Editing a nanobody against the cell shape protein CcmA

The target is the cell shape determination protein CcmA from an unclassified member of the Desulfobacteraceae, and the chain shown may be just one domain of it. The site lies near the C-terminal end of that chain and consists mostly of beta strands, with a few loop residues.

Target sequence: MSKKKESKNLSIIDSDLKIEGKLESKGRLVIKGTVRGSIIGETIIIAEGGNVCSDAQVASITIGGSFEGDITASNELIILSTGKCSGKASCKDLVVENGGVLNADVTW

Starting nanobody (VHH): QVQLVESGGGSVQAGGSLRLSCAASGKTSNIYTYGWFRQAPGKEREGVAALFVGSGNTYYADSVKGRFTVSLDNAKNTVYLQMNSLKPEDTALYYCAALKRFPGYGGSSYYKTYWGQGTQVTVSA

Co-folded model of the target and the binder:
Amino acid sequence: MSKKKESKNLSIIDSDLKIEGKLESKGRLVIKGTVRGSIIGETIIIAEGGNVCSDAQVASITIGGSFEGDITASNELIILSTGKCSGKASCKDLVVENGGVLNADVTW
Amino acid sequence: QVQLVESGGGSVQAGGSLRLSCAASGKTSNIYTYGWFRQAPGKEREGVAALFVGSGNTYYADSVKGRFTVSLDNAKNTVYLQMNSLKPEDTALYYCAALKRFPGYGGSSYYKTYWGQGTQVTVSA
């Protein structure tokens, strides 16, 4: 068997895209558009302008846009200066950059 | 910075009640969430109840819903866990926890958890 260097895939939901449904990703997922429903993933980045209303189960999530719903992050939740997060969040590490808005119930 | 001291543990027969208290002292500003956790021998620590200071919302594990009630006395910085209709499976070491927000570099914030030492609850059949 040959040893193969694993590269993580990048998926992008661009700004014009609107998705309703279940999203699963094992790599990096960048959301610049609109997502409603559920997300199961590893590394999720909601870019400025991104609008997500979902239940999310992730390892890490960075919010530069708008998130509403429930987050379970097994590692970290980061809210950038342009980010807004509301609803409920469970995470090990939480960082809110200056200007970021956290309006969520936060637990472990 | 924050000291959490639990009290009210003890032994009780099944069907009985206990009220746990957790007094928070020190620099208690910016506490975001109070929580109760428990750990039975040979099991992982599990969340039992939480109280979110800003919203006033509460959360309960399914195993204790309808039997346990968490509450906060802001004037005394004391969080309570009223435990009714106790079962042998509620036997565990109960911990109080507090999640506090701290300023970081560049005006960011990070969050840190403080734990109490625990109080033993033993429920006999």

Numbering runs sequentially along each chain, with no antibody scheme applied. None of these binders has been made or tested, and both the structures and the effects on binding are predictions.

In the starting model, the target's terminal Trp108 sits among binder Thr33, Phe37, Ala97, Leu99 and Thr113. CDR2 covers target Asp105 through Thr107, while CDR3 reaches target Leu94 and Val96. Each trial edits the template, meaning the best design so far, and is compared with it.

Trial 1 puts arginine in place of Tyr110 in CDR3, and predicted affinity is higher. The tyrosine only grazes target Leu94, whereas the arginine lies against target Val95. Its long, flexible aliphatic stem may settle onto this strand more easily than a rigid ring. Arg110 enters the template.

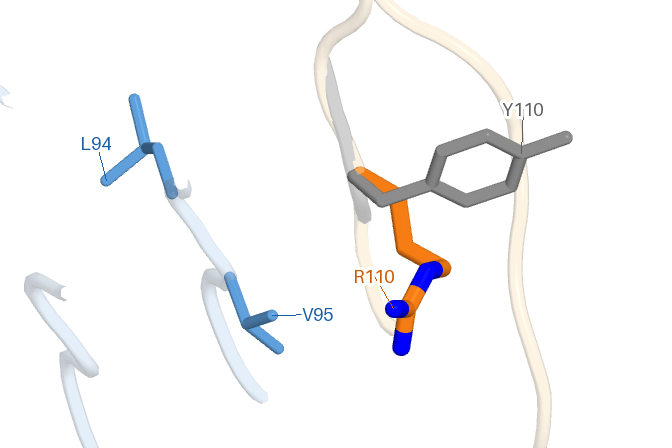
Arginine (orange) in place of binder Tyr110 (gray), with target Leu94 and Val95 in blue. The close-ups each come from a single predicted structure, whose polar contacts are dashed; the description keeps to bonds found in a majority of the models.

With isoleucine in place of Phe52 in CDR2, trial 2 has higher predicted affinity. The phenylalanine spans target Asp105, Val106 and Thr107, but the isoleucine touches only Asp105, and binder Ser55 loses its hydrogen bond to that aspartate. In exchange, binder Ala50, Asn57 and Tyr59 come to rest against target Thr107, Asp105 and Lys88, respectively. A smaller residue probably lets its neighbors sit closer. Ile52 is carried forward.

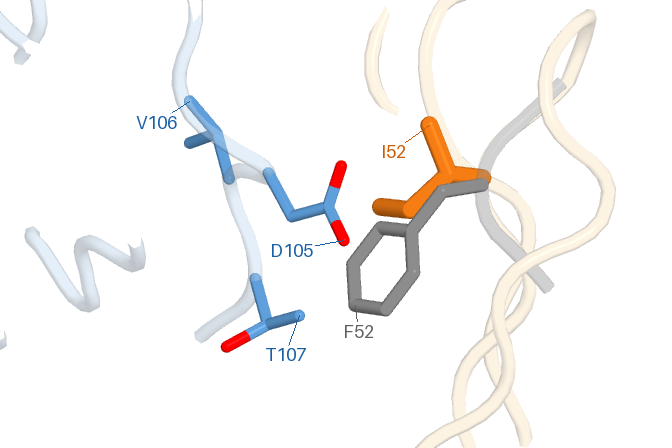
Isoleucine in place of binder Phe52, beside target Asp105, Val106 and Thr107.

Trial 3 gives the binder threonine in place of Asn57, phenylalanine in place of Leu99, tyrosine in place of Ser109 and glutamine in place of Tyr111. Predicted affinity is far lower, and the complex cannot be modelled reliably. In the template, Asn57 hydrogen bonds to target Asp105, Leu99 touches target Val106 and Trp108, and Ser109 and Tyr111 pair their backbones with target Val96 and Leu94. With so much of the interface altered at once, no single edit can be blamed, and none is kept.

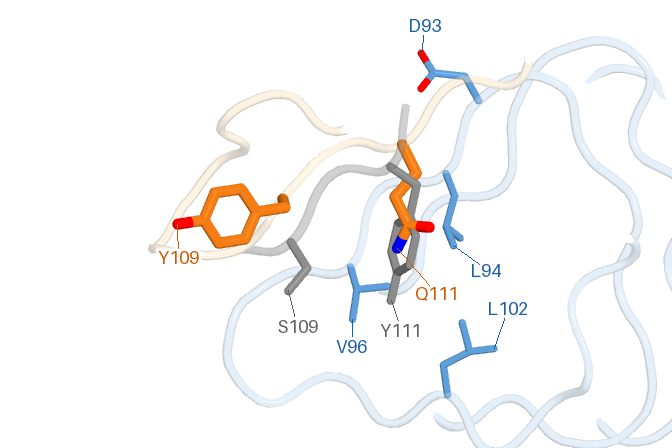
Glutamine in place of binder Tyr111 and tyrosine in place of Ser109, with target Asp93, Leu94, Val96 and Leu102.

Trial 4 combines leucine in place of Tyr34 in CDR1 with three CDR3 edits: leucine in place of Gly104, glutamate in place of Ser109 and phenylalanine in place of Tyr111. The result is higher predicted affinity. Phe111 keeps the tyrosine's contacts with target Leu94 and also reaches target Leu102, a greasy setting that plausibly suits a ring without a hydroxyl. Glu109 preserves the backbone bond to target Val96, position 34 still only brushes target Trp108, and Leu104 finds no lasting partner. Binder Ser108 gains a hydrogen bond to the backbone of target Asn98, while Ala50 leaves target Thr107. The credit cannot be divided, and all four edits join the template.

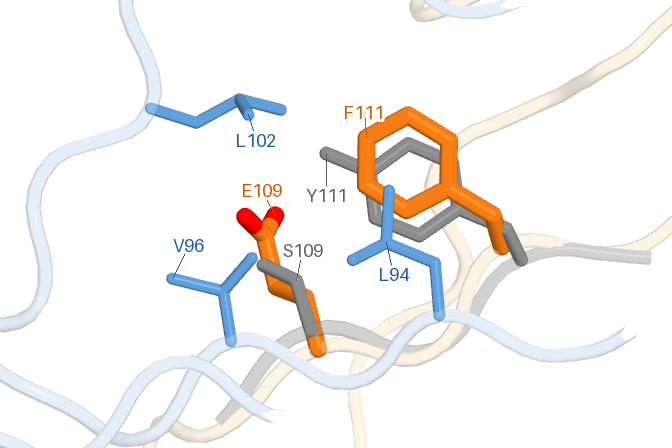
Phenylalanine in place of binder Tyr111 and glutamate in place of Ser109, with target Leu94, Val96 and Leu102.

In trial 5, arginine in place of binder Ala97 and leucine in place of Glu109 give lower predicted affinity. The leucine retains the backbone bond to target Val96, and the arginine adds hydrogen bonds to the backbone of target Thr107 and Trp108, both now touched by binder Ala50. However, that tryptophan loses its packing with binder Thr33 and Leu99 and its hydrogen bond to Thr113. The long arginine may disturb the pocket by more than its new bonds repay. The template stands.

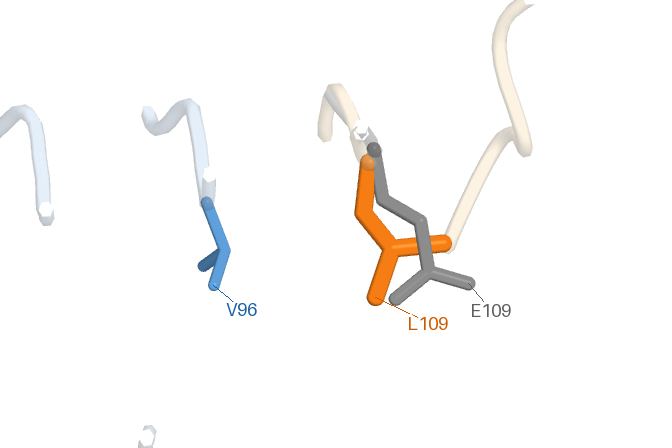
Leucine in place of binder Glu109, next to target Val96.

Trial 6 puts aspartate in place of Asn57 in CDR2. Predicted affinity is lower, so the asparagine stays. The two side chains have nearly the same shape, but the amide can donate a hydrogen bond to target Asp105, whereas the carboxylate sets one negative charge beside another. That repulsion and the missing bond are the likely cost. Elsewhere, binder Ala50 regains target Thr107 and binder Tyr32 slips off target Leu102.

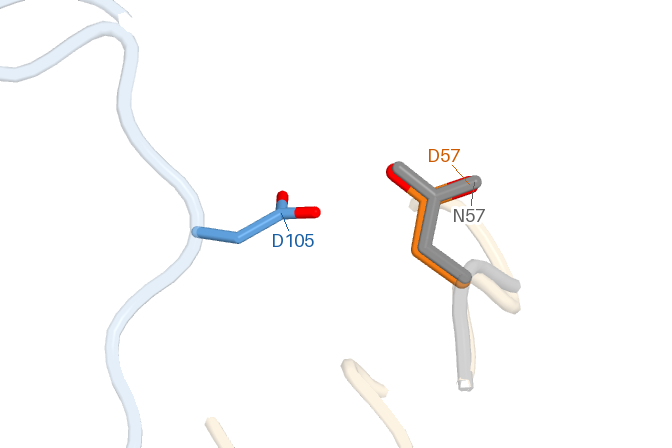
Aspartate in place of binder Asn57, next to target Asp105.

For trial 7, with alanine in place of Thr33 in CDR1, predicted affinity is far lower. The threonine both hydrogen bonds to the backbone of target Val106 and leans on target Trp108, and alanine hardly reaches either. Binder Tyr32 picks up a bond to that backbone while leaving target Leu102, and binder Ala50 meets the tryptophan, but these appear to be poor substitutes. The template keeps Thr33.

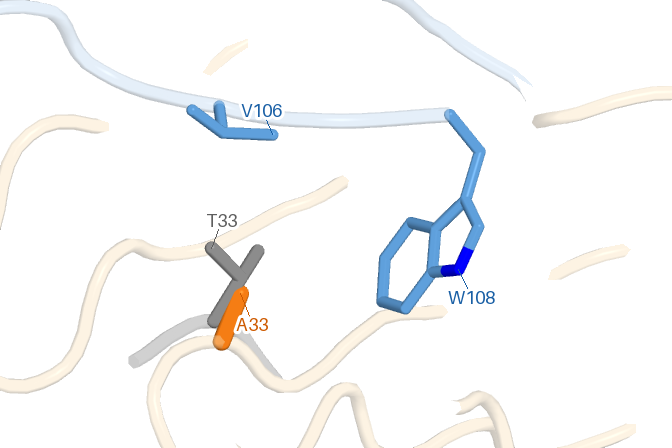
Alanine in place of binder Thr33, with target Val106 and Trp108.

Trial 8 introduces tryptophan in place of binder Gly35, and predicted affinity comes out lower. The glycine scarcely touches target Trp108, while the new ring contacts both it and target Thr107. Yet the target tryptophan loses binder Thr33, Ala97 and Leu99, even as it gains Ala50. The added bulk seems to occupy room that the target's own ring needs. The edit is dropped.

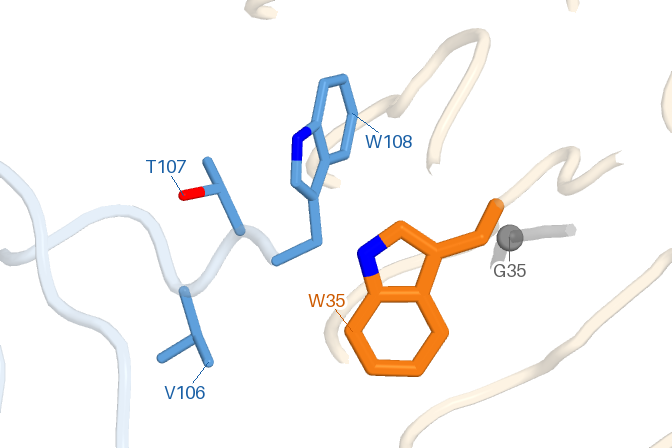
Tryptophan in place of binder Gly35, with target Val106, Thr107 and Trp108.

Methionine in place of binder Thr33, in trial 9, makes predicted affinity far lower. No dependable binding arrangement emerges, so the new contacts are unknown. Methionine is longer and has no hydroxyl to offer the backbone of target Val106. Taken with the alanine result, this suggests that the position needs threonine's compact shape and hydrogen bonding, and Thr33 remains.

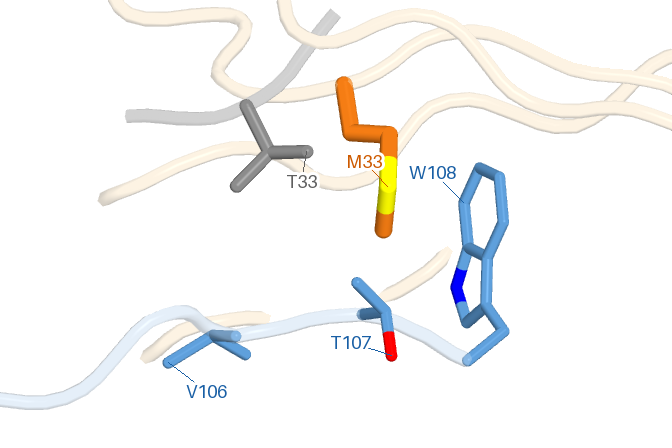
Methionine in place of binder Thr33, with target Val106, Thr107 and Trp108.

Trial 10 puts glycine in place of binder Ile52, and predicted affinity is essentially unchanged. The packing against target Asp105 largely disappears, but binder Ser55 recovers its hydrogen bond to that residue, and the two effects may cancel. A large side chain seems unnecessary here. With nothing gained, the template retains isoleucine.

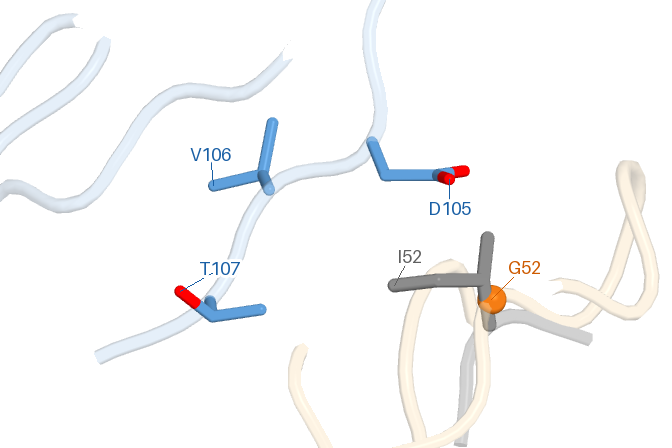
Glycine in place of binder Ile52, beside target Asp105, Val106 and Thr107.

Trial 11 pairs aspartate in place of binder Ser55 with valine in place of Gly106. Predicted affinity is far lower, and the binder's placement becomes uncertain. In the template these positions lie at the fringes of target Asp105 and Asn98, respectively. The new aspartate could repel the target's, and valine could crowd or strain CDR3, but the trial does not separate these possibilities. Neither edit is kept.

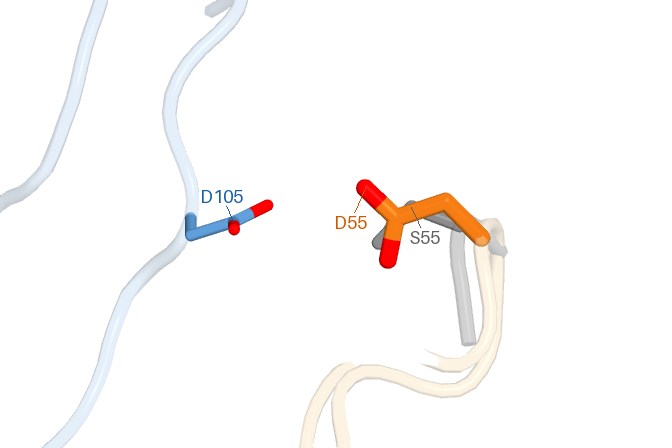
Aspartate in place of binder Ser55, laid onto the template's pose near target Asp105.

In trial 12 the binder takes alanine in place of Gly35, valine in place of Ala98, tyrosine in place of Gly107 and histidine in place of Glu109, and predicted affinity is far lower. Ala35 now presses on target Trp108, which loses binder Ala97, while position 98 stays marginal. Tyr107 makes a backbone bond with target Asn98, but binder Ser108 lets go of target Glu97 and Asn98. His109 keeps the backbone bond to target Val96. These exchanges do not readily explain so large a drop. The template is unchanged.

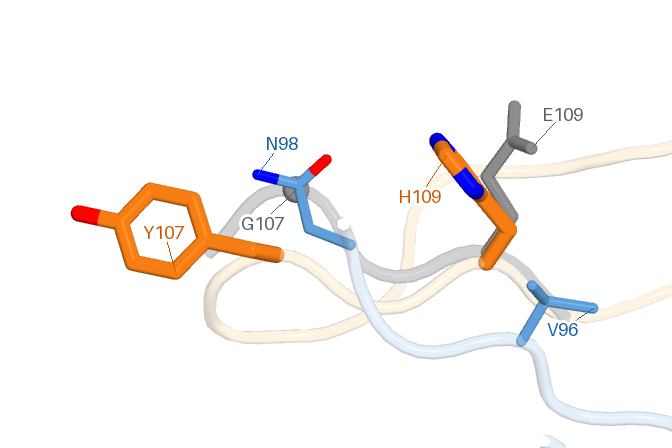
Histidine in place of binder Glu109 and tyrosine in place of Gly107, with target Val96 and Asn98.

Lysine in place of binder Tyr32 and serine in place of Gly106 give trial 13 a lower predicted affinity. The tyrosine lies across target Leu102 and Val106 and hydrogen bonds to the backbone of target Ala104, whereas the lysine holds on to nothing consistently. Serine, like glycine, only skims target Asn98. The lost tyrosine is the more visible explanation, though the serine may contribute. Both edits are set aside.

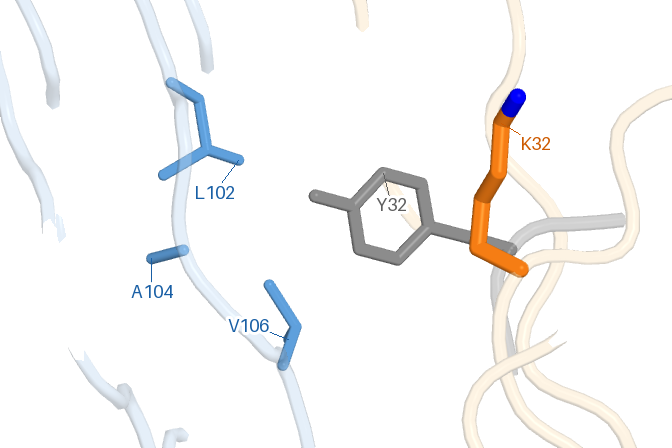
Lysine in place of binder Tyr32, with target Leu102, Ala104 and Val106.

Trial 14 has glutamate in place of binder Gly106. Predicted affinity is far lower, and the model finds no convincing complex. Since the glycine makes only glancing contact with target Asn98, lost contacts cannot account for this. CDR3 may need a backbone conformation that favors glycine, or there may be little room beside the target loop, where Glu97 could also repel an acid. Gly106 stays.

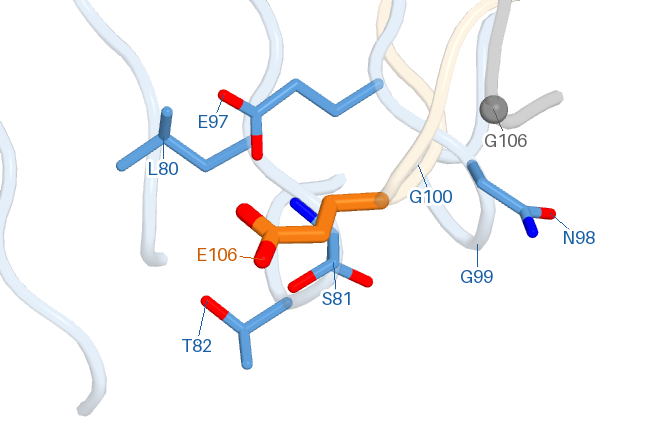
Glutamate in place of binder Gly106, laid onto the template's pose near target Leu80 to Thr82 and Glu97 to Gly100.

Trial 15 puts arginine in place of binder Ile52 and isoleucine in place of Arg110, leaving predicted affinity far lower. There is no trustworthy structure to inspect. In the current template, Arg110 forms a salt bridge with target Asp93 as well as touching Val95, and isoleucine cannot supply that charge. Arginine at 52 may also be too bulky, despite the nearby target Asp105. Either edit could be responsible, and neither is adopted.

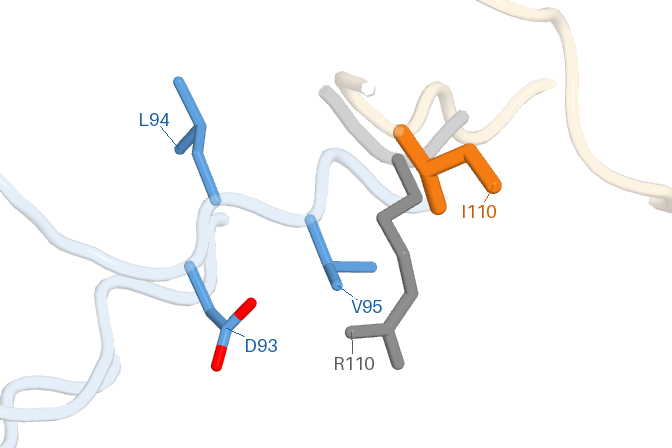
Isoleucine in place of binder Arg110, laid onto the template's pose beside target Asp93, Leu94 and Val95.

Trial 16 brings histidine in place of binder Tyr32, proline in place of Ile52, leucine in place of Ser55 and arginine in place of Glu109. Predicted affinity is far lower, with the binding geometry unresolved. The edits remove the tyrosine from target Leu102 and Val106, alter CDR2 beside target Asp105 and reverse a charge next to target Val96. Their separate effects are unknown, and the template stands.

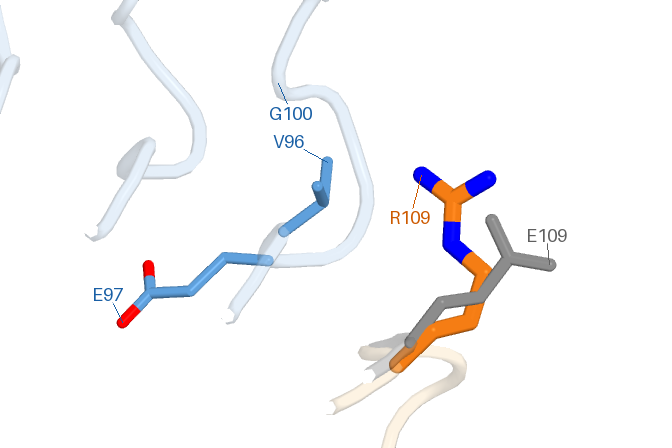
Arginine in place of binder Glu109, with target Val96, Glu97 and Gly100.

Trial 17 combines valine in place of binder Ile52 with glutamate in place of Phe102, and predicted affinity is higher. Valine still touches target Asp105, and binder Ser55 regains its hydrogen bond there, so this intermediate size may allow both contacts. Binder position 102 has no persistent target contact before or after, though an indirect effect remains possible. Binder Phe111 gains target Val106, while Tyr32 and Arg110 lose their packing with target Leu102 and Val95, respectively. Both edits are kept and share the credit.

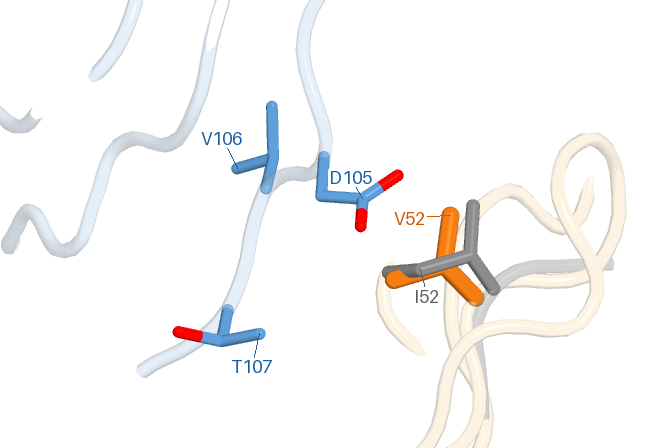
Valine in place of binder Ile52, beside target Asp105, Val106 and Thr107.

The design from trial 17 is the best overall, with a confidently modelled interface and far higher predicted affinity than the start. It carries Leu34, Val52, Glu102, Leu104, Glu109, Arg110 and Phe111, and in this model Leu104 also rests against target Val95.

Final nanobody: QVQLVESGGGSVQAGGSLRLSCAASGKTSNIYTLGWFRQAPGKEREGVAALVVGSGNTYYADSVKGRFTVSLDNAKNTVYLQMNSLKPEDTALYYCAALKREPLYGGSERFKTYWGQGTQVTVSA

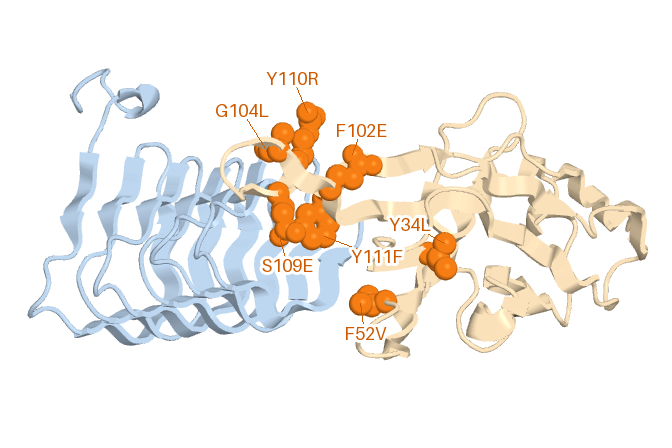
The whole final complex, with the target pale blue, the binder pale orange and the side chains that differ from the start as orange spheres.

The predictions favor a binder that encloses target Trp108 while leaving it room. Binder Thr33, Phe37, Ala50, Ala97, Leu99 and Thr113 line that pocket, and designs with larger residues at 35 or 97 fare worse. Threonine is strongly preferred to alanine or methionine at 33, where it also bonds to the backbone of target Val106. Beside it, Tyr32 supplies aromatic packing and a hydrogen bond to the backbone of target Ala104.

Around target Asp105, the models favor neutral hydrogen bond donors, namely binder Ser55, Asn57 and Tyr59, with a modest side chain such as valine at 52. Along target Asp93 to Val96, they favor backbone pairing through binder positions 109 and 111, a positive arginine at 110 and a nonpolar aromatic ring at 111. Binder Gly106 and Ser108 then meet the target loop at Glu97 and Asn98. The things to avoid, on these predictions, are an acid facing target Asp105, extra bulk in the tryptophan pocket, and the replacement of binder Thr33 or Gly106.